# Tuning a minibinder against an archaeal FAD synthase

The target was FAD synthase from Candidatus Lokiarchaeota, an enzyme of the kind that converts FMN into FAD.

Target sequence: MRIIVSGCFDIIHPGHIHLLKEAAEIGDVIVIIARDSTIERYKNERPIIPEQQRLEVIKSIKYVTDAFLGSEGNGDHGYLQFALTLKPDIIFLGPNQRTSVKYLKKGLEKYNSEHVQVRRLDKLYDKFELHSSSAIKEKIKNQSKKKNKRT

The site combined several helices with neighbouring strands and loops, offering tyrosines, aliphatic side chains, lysines and backbone polar groups. The binder was a 67-residue miniprotein with two helices and a short C-terminal tail.

Starting binder: SEAEDQRRLKAVEAEAKRKKKEDEARIRRMLASGEINEAEFAEEMERAEIRRINRVLMFPFFVLGGS

Here is the predicted structure of the unmutated complex.
Amino acid sequence: MRIIVSGCFDIIHPGHIHLLKEAAEIGDVIVIIARDSTIERYKNERPIIPEQQRLEVIKSIKYVTDAFLGSEGNGDHGYLQFALTLKPDIIFLGPNQRTSVKYLKKGLEKYNSEHVQVRRLDKLYDKFELHSSSAIKEKIKNQSKKKNKRT
Amino acid sequence: SEAEDQRRLKAVEAEAKRKKKEDEARIRRMLASGEINEAEFAEEMERAEIRRINRVLMFPFFVLGGS
Repeated sequence: MRIIVSGCFDIIHPGHIHLLKEAAEIGDVIVIIARDSTIERYKNERPIIPEQQRLEVIKSIKYVTDAFLGSEGNGDHGYLQFALTLKPDIIFLGPNQRTSVKYLKKGLEKYNSEHVQVRRLDKLYDKFELHSSSAIKEKIKNQSKKKNKRT
Repeated sequence: SEAEDQRRLKAVEAEAKRKKKEDEARIRRMLASGEINEAEFAEEMERAEIRRINRVLMFPFFVLGGS
């Protein structure tokens, strides 16, 4: 079975690895990496790690069969049009992607692709303190504040 | 934050809806001018809806919270 996992994958942490591991238990994992321009458009800031480096890192993870940069999002050639060219059996979502299910199912219907299953990991993997990109960024910021104050 | 991500998603949805209205106005003008026929009009209206959905799905996706 061909499993699509999509995301930014900026600063890799155990939550990312757990998501990919769970997907790999189902089938072959193909990752779609969000482009820098796409993230900047919606979040008004670029990822810390550039898209080509994020792609290279993801490709080296043992649970990943293959990985590609996503669409630049020019309307007719959006995420789902590209994802469907990879002939997935399942689109596998992370725990924080709940609202995406509605639009993904609408998109699958419009592309006559309702045979593609949408699954979502229900539980946040928080075994470790630094289990999100936000937590890591916050810790780095706090360490810099302490250092600057002493110097 | 989750609240900031929800505001951004709502903004993306609103922009997508606005752009669809612009597309529909253009497509109606194409029909009225004879540039397209009724069958082509129906196809263009469907493509406008597909573009709206794609714009919302481009938030990466739909990955809220950066996990």

Every structure and outcome here came from computational prediction, and none from an experiment.

At the start, the binder's second helix made most of the contacts. Its Leu57 lay against target Leu80, Tyr103 and Leu104, Met58 and Phe59 met Tyr42, and Phe61 and Phe62 met Tyr79. From the first helix, Glu13 hydrogen-bonded to target Tyr103. Each variant was compared with the parent, meaning the best design up to that point.

## 1. P60L

P60L made predicted binding stronger. Pro60, in the binder's second helix, had no consistent contact, whereas leucine reached target Thr99, Ser100 and Tyr103. Binder Asn54 also gained hydrogen bonds to the backbone of target Tyr79 and Leu80. Leucine probably helped by covering more surface, and perhaps by restoring the backbone NH that proline lacks. This variant became the parent.

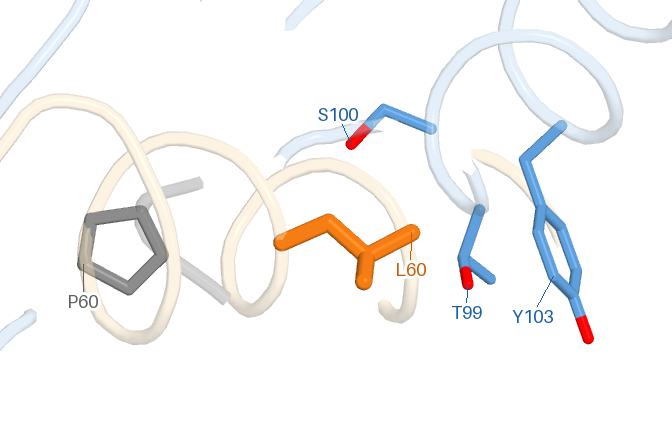
P60L beside target Thr99, Ser100 and Tyr103, with the old side chain in gray (overlaid on the new pose), the new one in orange and target residues in blue. Here and below, any dashes link polar atoms that lie close in one sampled model; some don't hold up in repeat predictions, and the text doesn't count them.

## 2. V63L

V63L was expected to reduce affinity. Binder Val63 rested against target Tyr42 and Lys43, and leucine kept both while adding Ile39. However, the salt bridge from binder Arg47 to target Asp76 disappeared. The longer side chain may have nudged the helix, though the local contacts did not explain the loss. Valine stayed.

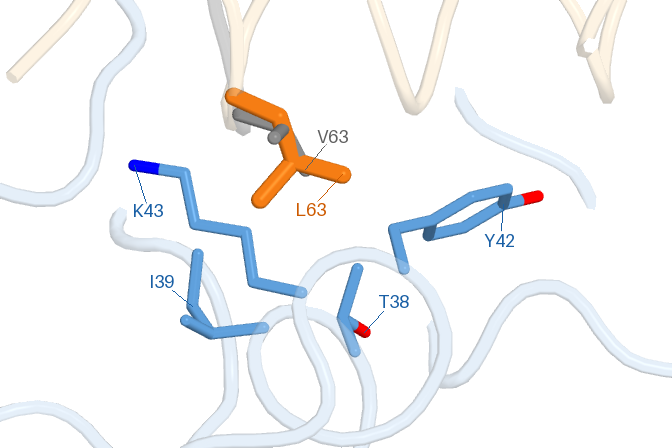
V63L with target Thr38, Ile39, Tyr42 and Lys43.

## 3. M58N

With M58N, predicted binding was essentially unchanged. Binder Met58 had touched target Thr38 and Tyr79; asparagine instead touched Tyr42 and hydrogen-bonded to the Tyr79 backbone. The tail gained hydrogen bonds to target Cys8 and His16, while binder Asn54 lost those to Tyr79 and Leu80. The gains and losses apparently cancelled, and methionine was retained.

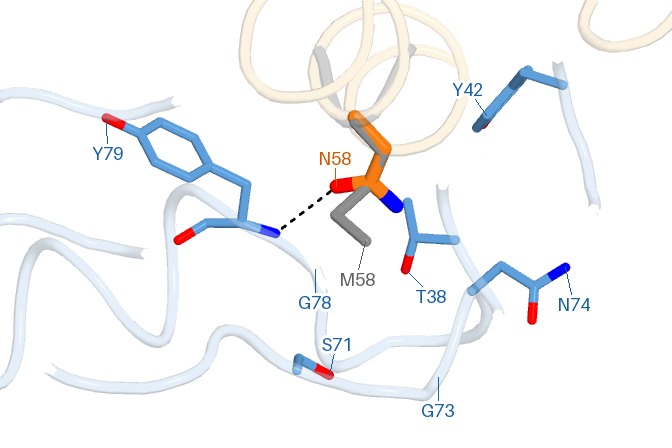
M58N near target Thr38, Tyr42, Gly78 and Tyr79.

## 4. L57P

Predicted binding was weaker with L57P. Binder Leu57 had nestled among target Tyr79, Leu80, Tyr103 and Leu104, but proline reached only Tyr79. The binder shifted, losing its salt bridges to target Lys110 and Asp76. Proline likely both underfilled this hydrophobic patch and strained the helix, and the swap was dropped.

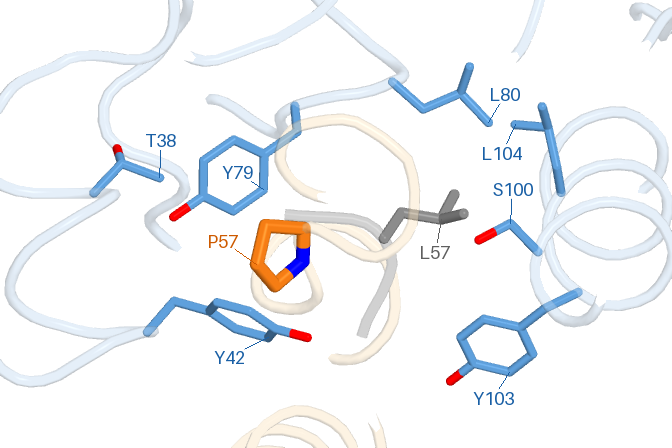
L57P among target Tyr79, Leu80, Tyr103 and Leu104.

## 5. E13L

E13L was expected to reduce affinity sharply. Glu13, on the binder's first helix, had leaned against target Tyr103 and hydrogen-bonded to it. With leucine, the binder could not be placed reliably, leaving no new contacts to interpret. Losing a charged side chain here may have mattered. The parent was kept.

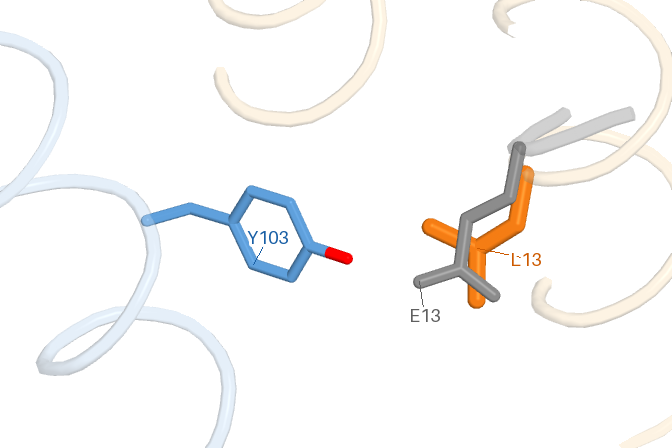
E13L and target Tyr103.

## 6. N54F/R55Y/L60N

Together, N54F/R55Y/L60N gave weaker predicted binding. In the binder's second helix, Phe54 touched target Asp76, His77, Leu80 and Tyr111, but its ring could not reproduce asparagine's hydrogen bonds to Tyr79, Leu80 and Tyr111. Tyr55 kept its backbone bond to target Tyr42 and added contact with Arg41 and Tyr42. Asn60 bonded to Gln97 and Ser100 while giving up leucine's contacts with Thr99 and Tyr103. No single swap could be blamed, and none was kept.

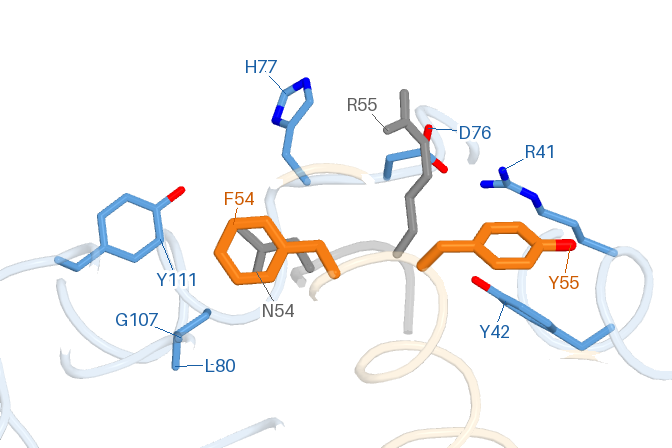
N54F and R55Y with target Arg41, Tyr42, Asp76, His77, Leu80 and Tyr111.

## 7. R8K/R47Y/S67D

R8K/R47Y/S67D was expected to reduce affinity. Binder Arg8 had sat near the like-charged target Lys43, while Lys8 made no lasting contact. Tyrosine at 47 removed the salt bridge to target Asp76 and supplied nothing in return. In the tail, Asp67 traded a backbone bond to target His16 for hydrogen bonds to Ser133 and Ser134. The lost bridge was a plausible cost, but was not isolated. The set was discarded.

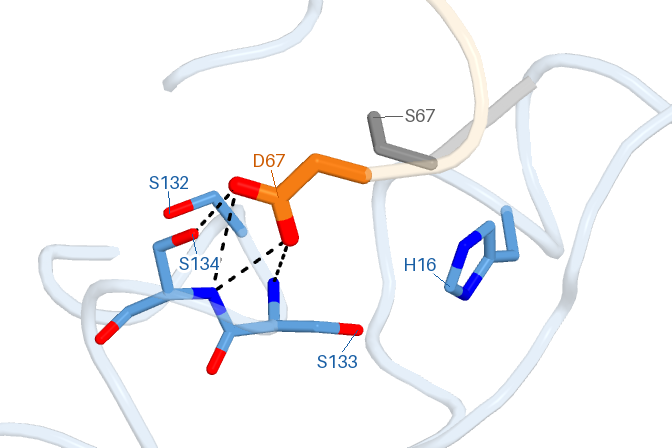
S67D beside target His16, Ser132, Ser133 and Ser134.

## 8. E13M

E13M left predicted binding far weaker. Methionine removed the carboxylate through which binder Glu13 bonded to target Tyr103, and no dependable pose emerged. Since flexible methionine fared like branched leucine, the trouble was more likely their nonpolar character than their shape. Glutamate remained.

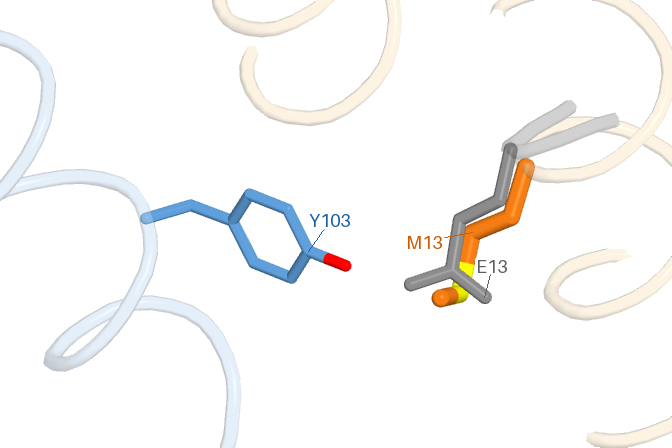
E13M and target Tyr103.

## 9. L57I

The swap L57I was expected to reduce affinity. Isoleucine touched the same target residues as leucine: Tyr79, Leu80, Tyr103 and Leu104. Elsewhere, binder Arg47 lost its bridge to Asp76 and Phe62 lost contact with Ile32. Isoleucine branches closer to the backbone and is less favorable in helices, which may have subtly changed how the binder sat. Leucine stayed.

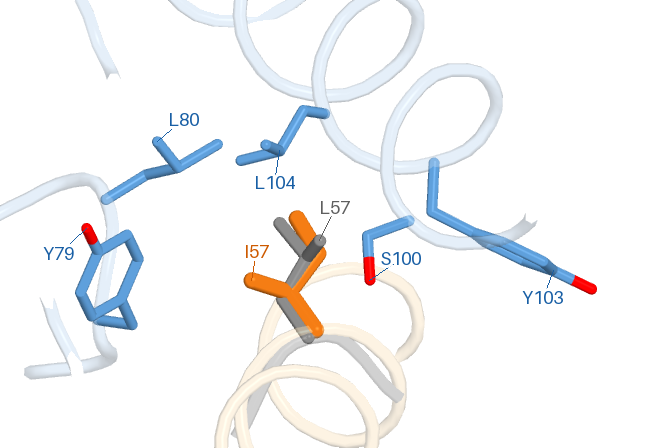
L57I among target Tyr79, Leu80, Tyr103 and Leu104.

## 10. F59Y

F59Y made little difference to predicted binding. Either ring at binder position 59 lay against target Tyr42, and the added hydroxyl found no partner on the target. Binder Ser67 gained a backbone bond to target His13, while Leu60 lost touch with Thr99. The parent was unchanged.

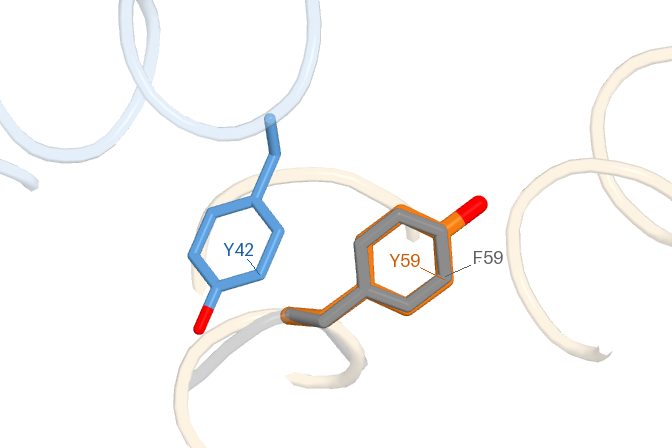
F59Y next to target Tyr42.

## 11. L57W

Predicted binding became much weaker with L57W, and the complex no longer had a trustworthy arrangement. The indole was probably too large for the space binder Leu57 occupied between target Tyr79, Leu80, Tyr103 and Leu104. Taken with proline and isoleucine, this suggested a patch selective for both size and shape. Leucine was kept.

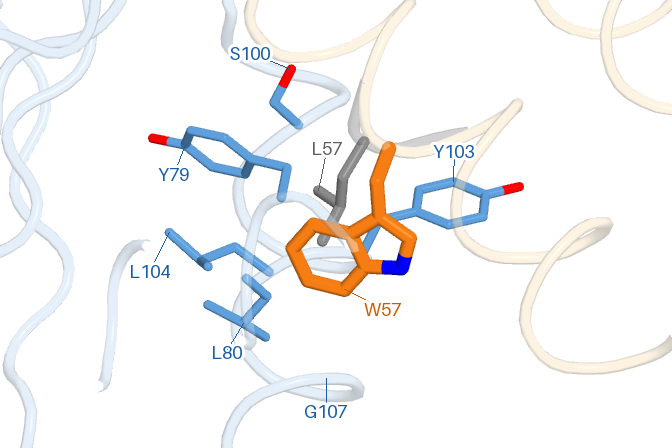
L57W with target Tyr79, Leu80, Ser100, Tyr103, Leu104 and Gly107.

## 12. E13K/F62V/S67N

E13K/F62V/S67N was expected to enhance affinity. Binder Lys13 still lay along target Tyr103 without glutamate's hydrogen bond, so that bond was dispensable in this combination. Lysine's charged tip may have suited the position where leucine and methionine had not.

Binder Phe62 had reached target Gly7, Ile32, Ala34, Thr38 and Tyr79. The smaller valine sat against Thr38, Ile39, Tyr42 and Lys43, while binder Phe61 picked up Ile32 and Ala34. In the tail, Asn67 exchanged the bond to target His16 for bonds to His13, Ser133 and Ser134. Binder Asn54, meanwhile, lost its bonds to Tyr79 and Leu80. Credit could not be divided among the swaps, and all three entered the new parent.

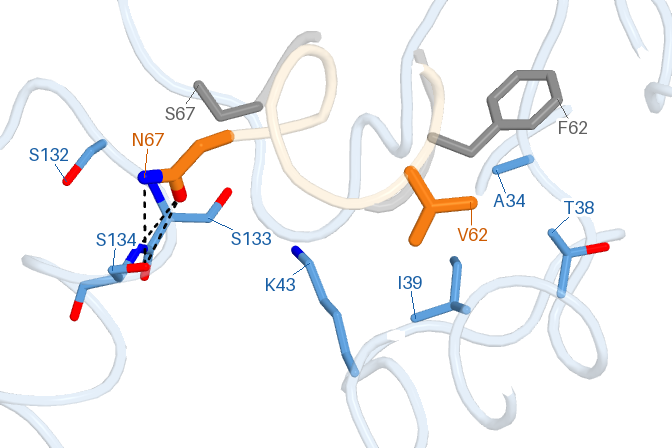
F62V and S67N with target Ala34, Thr38, Ile39, Lys43, Ser133 and Ser134.

## 13. N54E

N54E produced stronger predicted binding. In this parent, binder Asn54 only touched target Gly78. Glutamate also reached Leu80 and Tyr111, hydrogen-bonding to Tyr111 and to the backbone of Tyr79, Leu80 and Gln81. Those backbone groups lay at the start of a target helix, where free NH groups typically welcome a carboxylate. Glutamate's extra length and negative charge probably let it cap that helix, and it was carried forward.

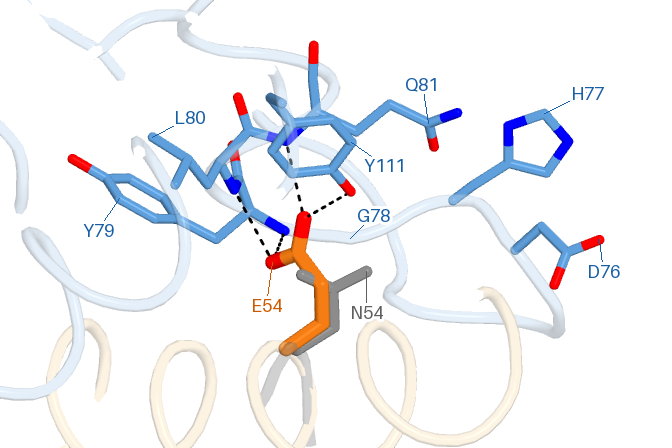
N54E with target Gly78, Tyr79, Leu80, Gln81 and Tyr111.

## 14. I53Y

I53Y was expected to reduce affinity. Binder Ile53 lay against target Lys106 and Lys110, and tyrosine added Tyr103. Yet binder Glu46 lost its close fit against Lys110, and Leu60 lost Thr99. The bulky ring may have disturbed the surrounding fit more than its new contact could repay. Isoleucine was retained.

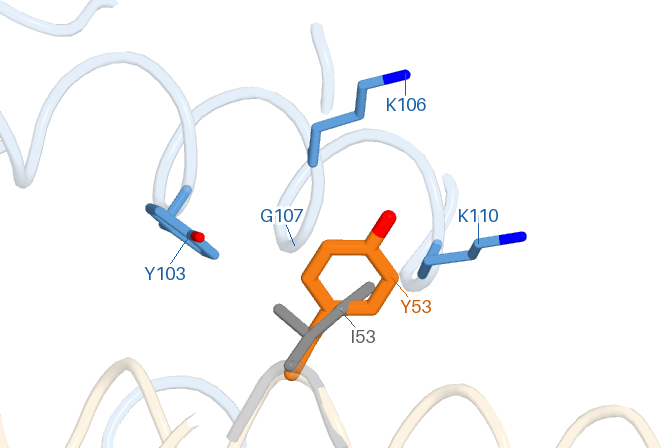
I53Y beside target Tyr103, Lys106, Gly107 and Lys110.

## 15. F61M

For F61M, predicted binding was stronger. Binder Phe61 touched target Ser6 and Tyr79; methionine kept these and extended to Leu93 and Leu104. A slim, flexible chain apparently fitted this hydrophobic recess better than a rigid ring. Binder Leu60 and Val62 gained backbone hydrogen bonds to target Gln97 and Cys8, respectively, although the Arg51 salt bridge to target Asp76 was lost. This variant took over as parent.

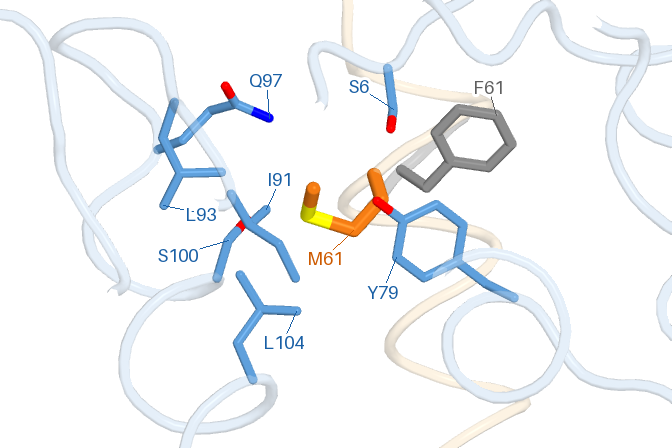
F61M with target Ser6, Tyr79, Ile91, Leu93 and Leu104.

## 16. F59Y

On the updated parent, F59Y left predicted binding about the same. The binder's ring again rested on target Tyr42 with no other change in contacts, suggesting that the hydroxyl was simply tolerated. Phenylalanine stayed.

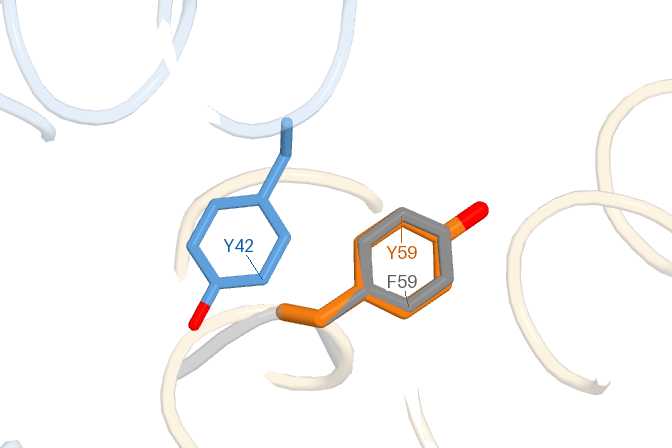
F59Y against target Tyr42.

## 17. E54V

E54V was expected to reduce affinity greatly. Valine at binder position 54 touched only target Gly78, forfeiting glutamate's hydrogen bonds to Tyr79, Leu80, Gln81 and Tyr111. Binder Asn67 also lost its bond to Ser134. A short, nonpolar side chain could not satisfy the helix's backbone groups, which supported the capping interpretation. Glutamate was kept.

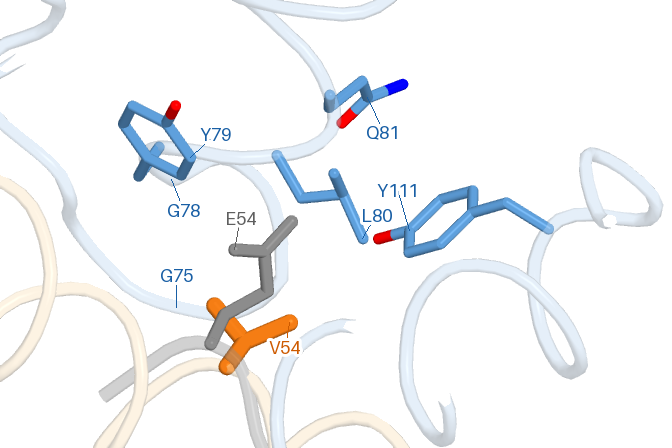
E54V near target Gly78, Tyr79, Leu80, Gln81 and Tyr111.

## 18. R55M

R55M had no clear effect on expected affinity. Binder residue 55 hydrogen-bonded to target Tyr42 through its backbone, which methionine did just as arginine had. The side chain seemed to matter little, and the parent stood.

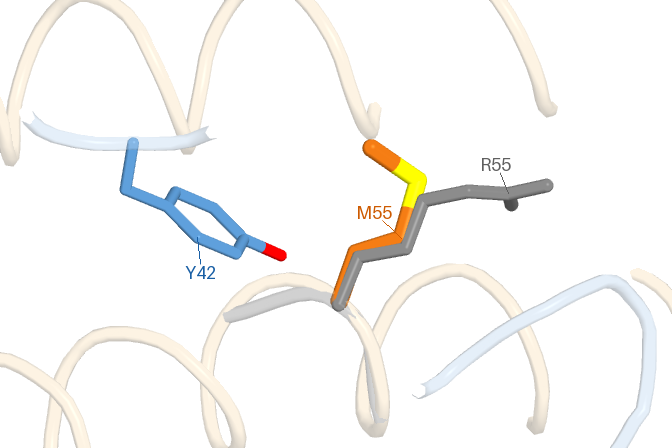
R55M and target Tyr42.

## The final design and what the predictions favor

The best design was variant 15, carrying E13K/N54E/P60L/F61M/F62V/S67N. Its predicted binding was far stronger than the starting binder's, and its interface was modelled with confidence.

Final binder: SEAEDQRRLKAVKAEAKRKKKEDEARIRRMLASGEINEAEFAEEMERAEIRRIERVLMFLMVVLGGN

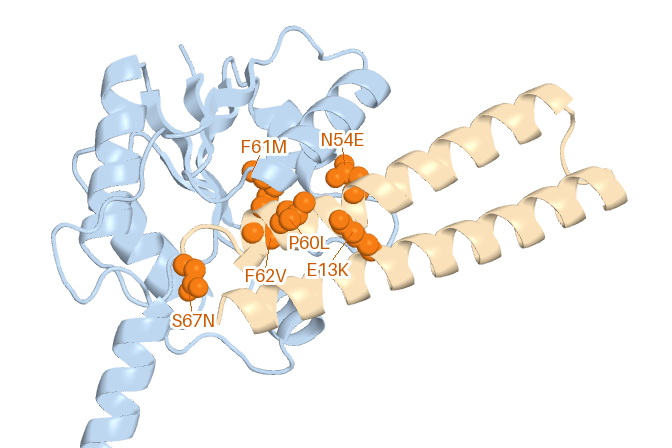
The final complex, with the target in pale blue, the binder in pale orange and the changed side chains as orange spheres.

The predictions favored a binder helix combining a polar anchor with well-fitted hydrophobic side chains. The anchor was Glu54, bonding to the target backbone from Tyr79 to Gln81 and to Tyr111. The hydrophobic part needed leucine at 57 against target Leu80, Tyr103 and Leu104, leucine at 60 over Thr99, Ser100 and Tyr103, and flexible methionine at 61 reaching Leu93 and Leu104.

Around that core, the models preferred compact aliphatic residues at binder positions 53 and 63, and a charged residue at 13 beside target Tyr103. Val62 and the tail's Asn67, which bonded to target Ser133 and Ser134, were supported only as part of a combination. Positions 55, 58 and 59 tolerated the substitutions tried.

The predictions argued against valine at 54, proline at 57 or 60, isoleucine or tryptophan at 57, and leucine or methionine at 13. They also disfavored extra bulk at 53 and 63, where reaching more target residues still came with weaker predicted binding.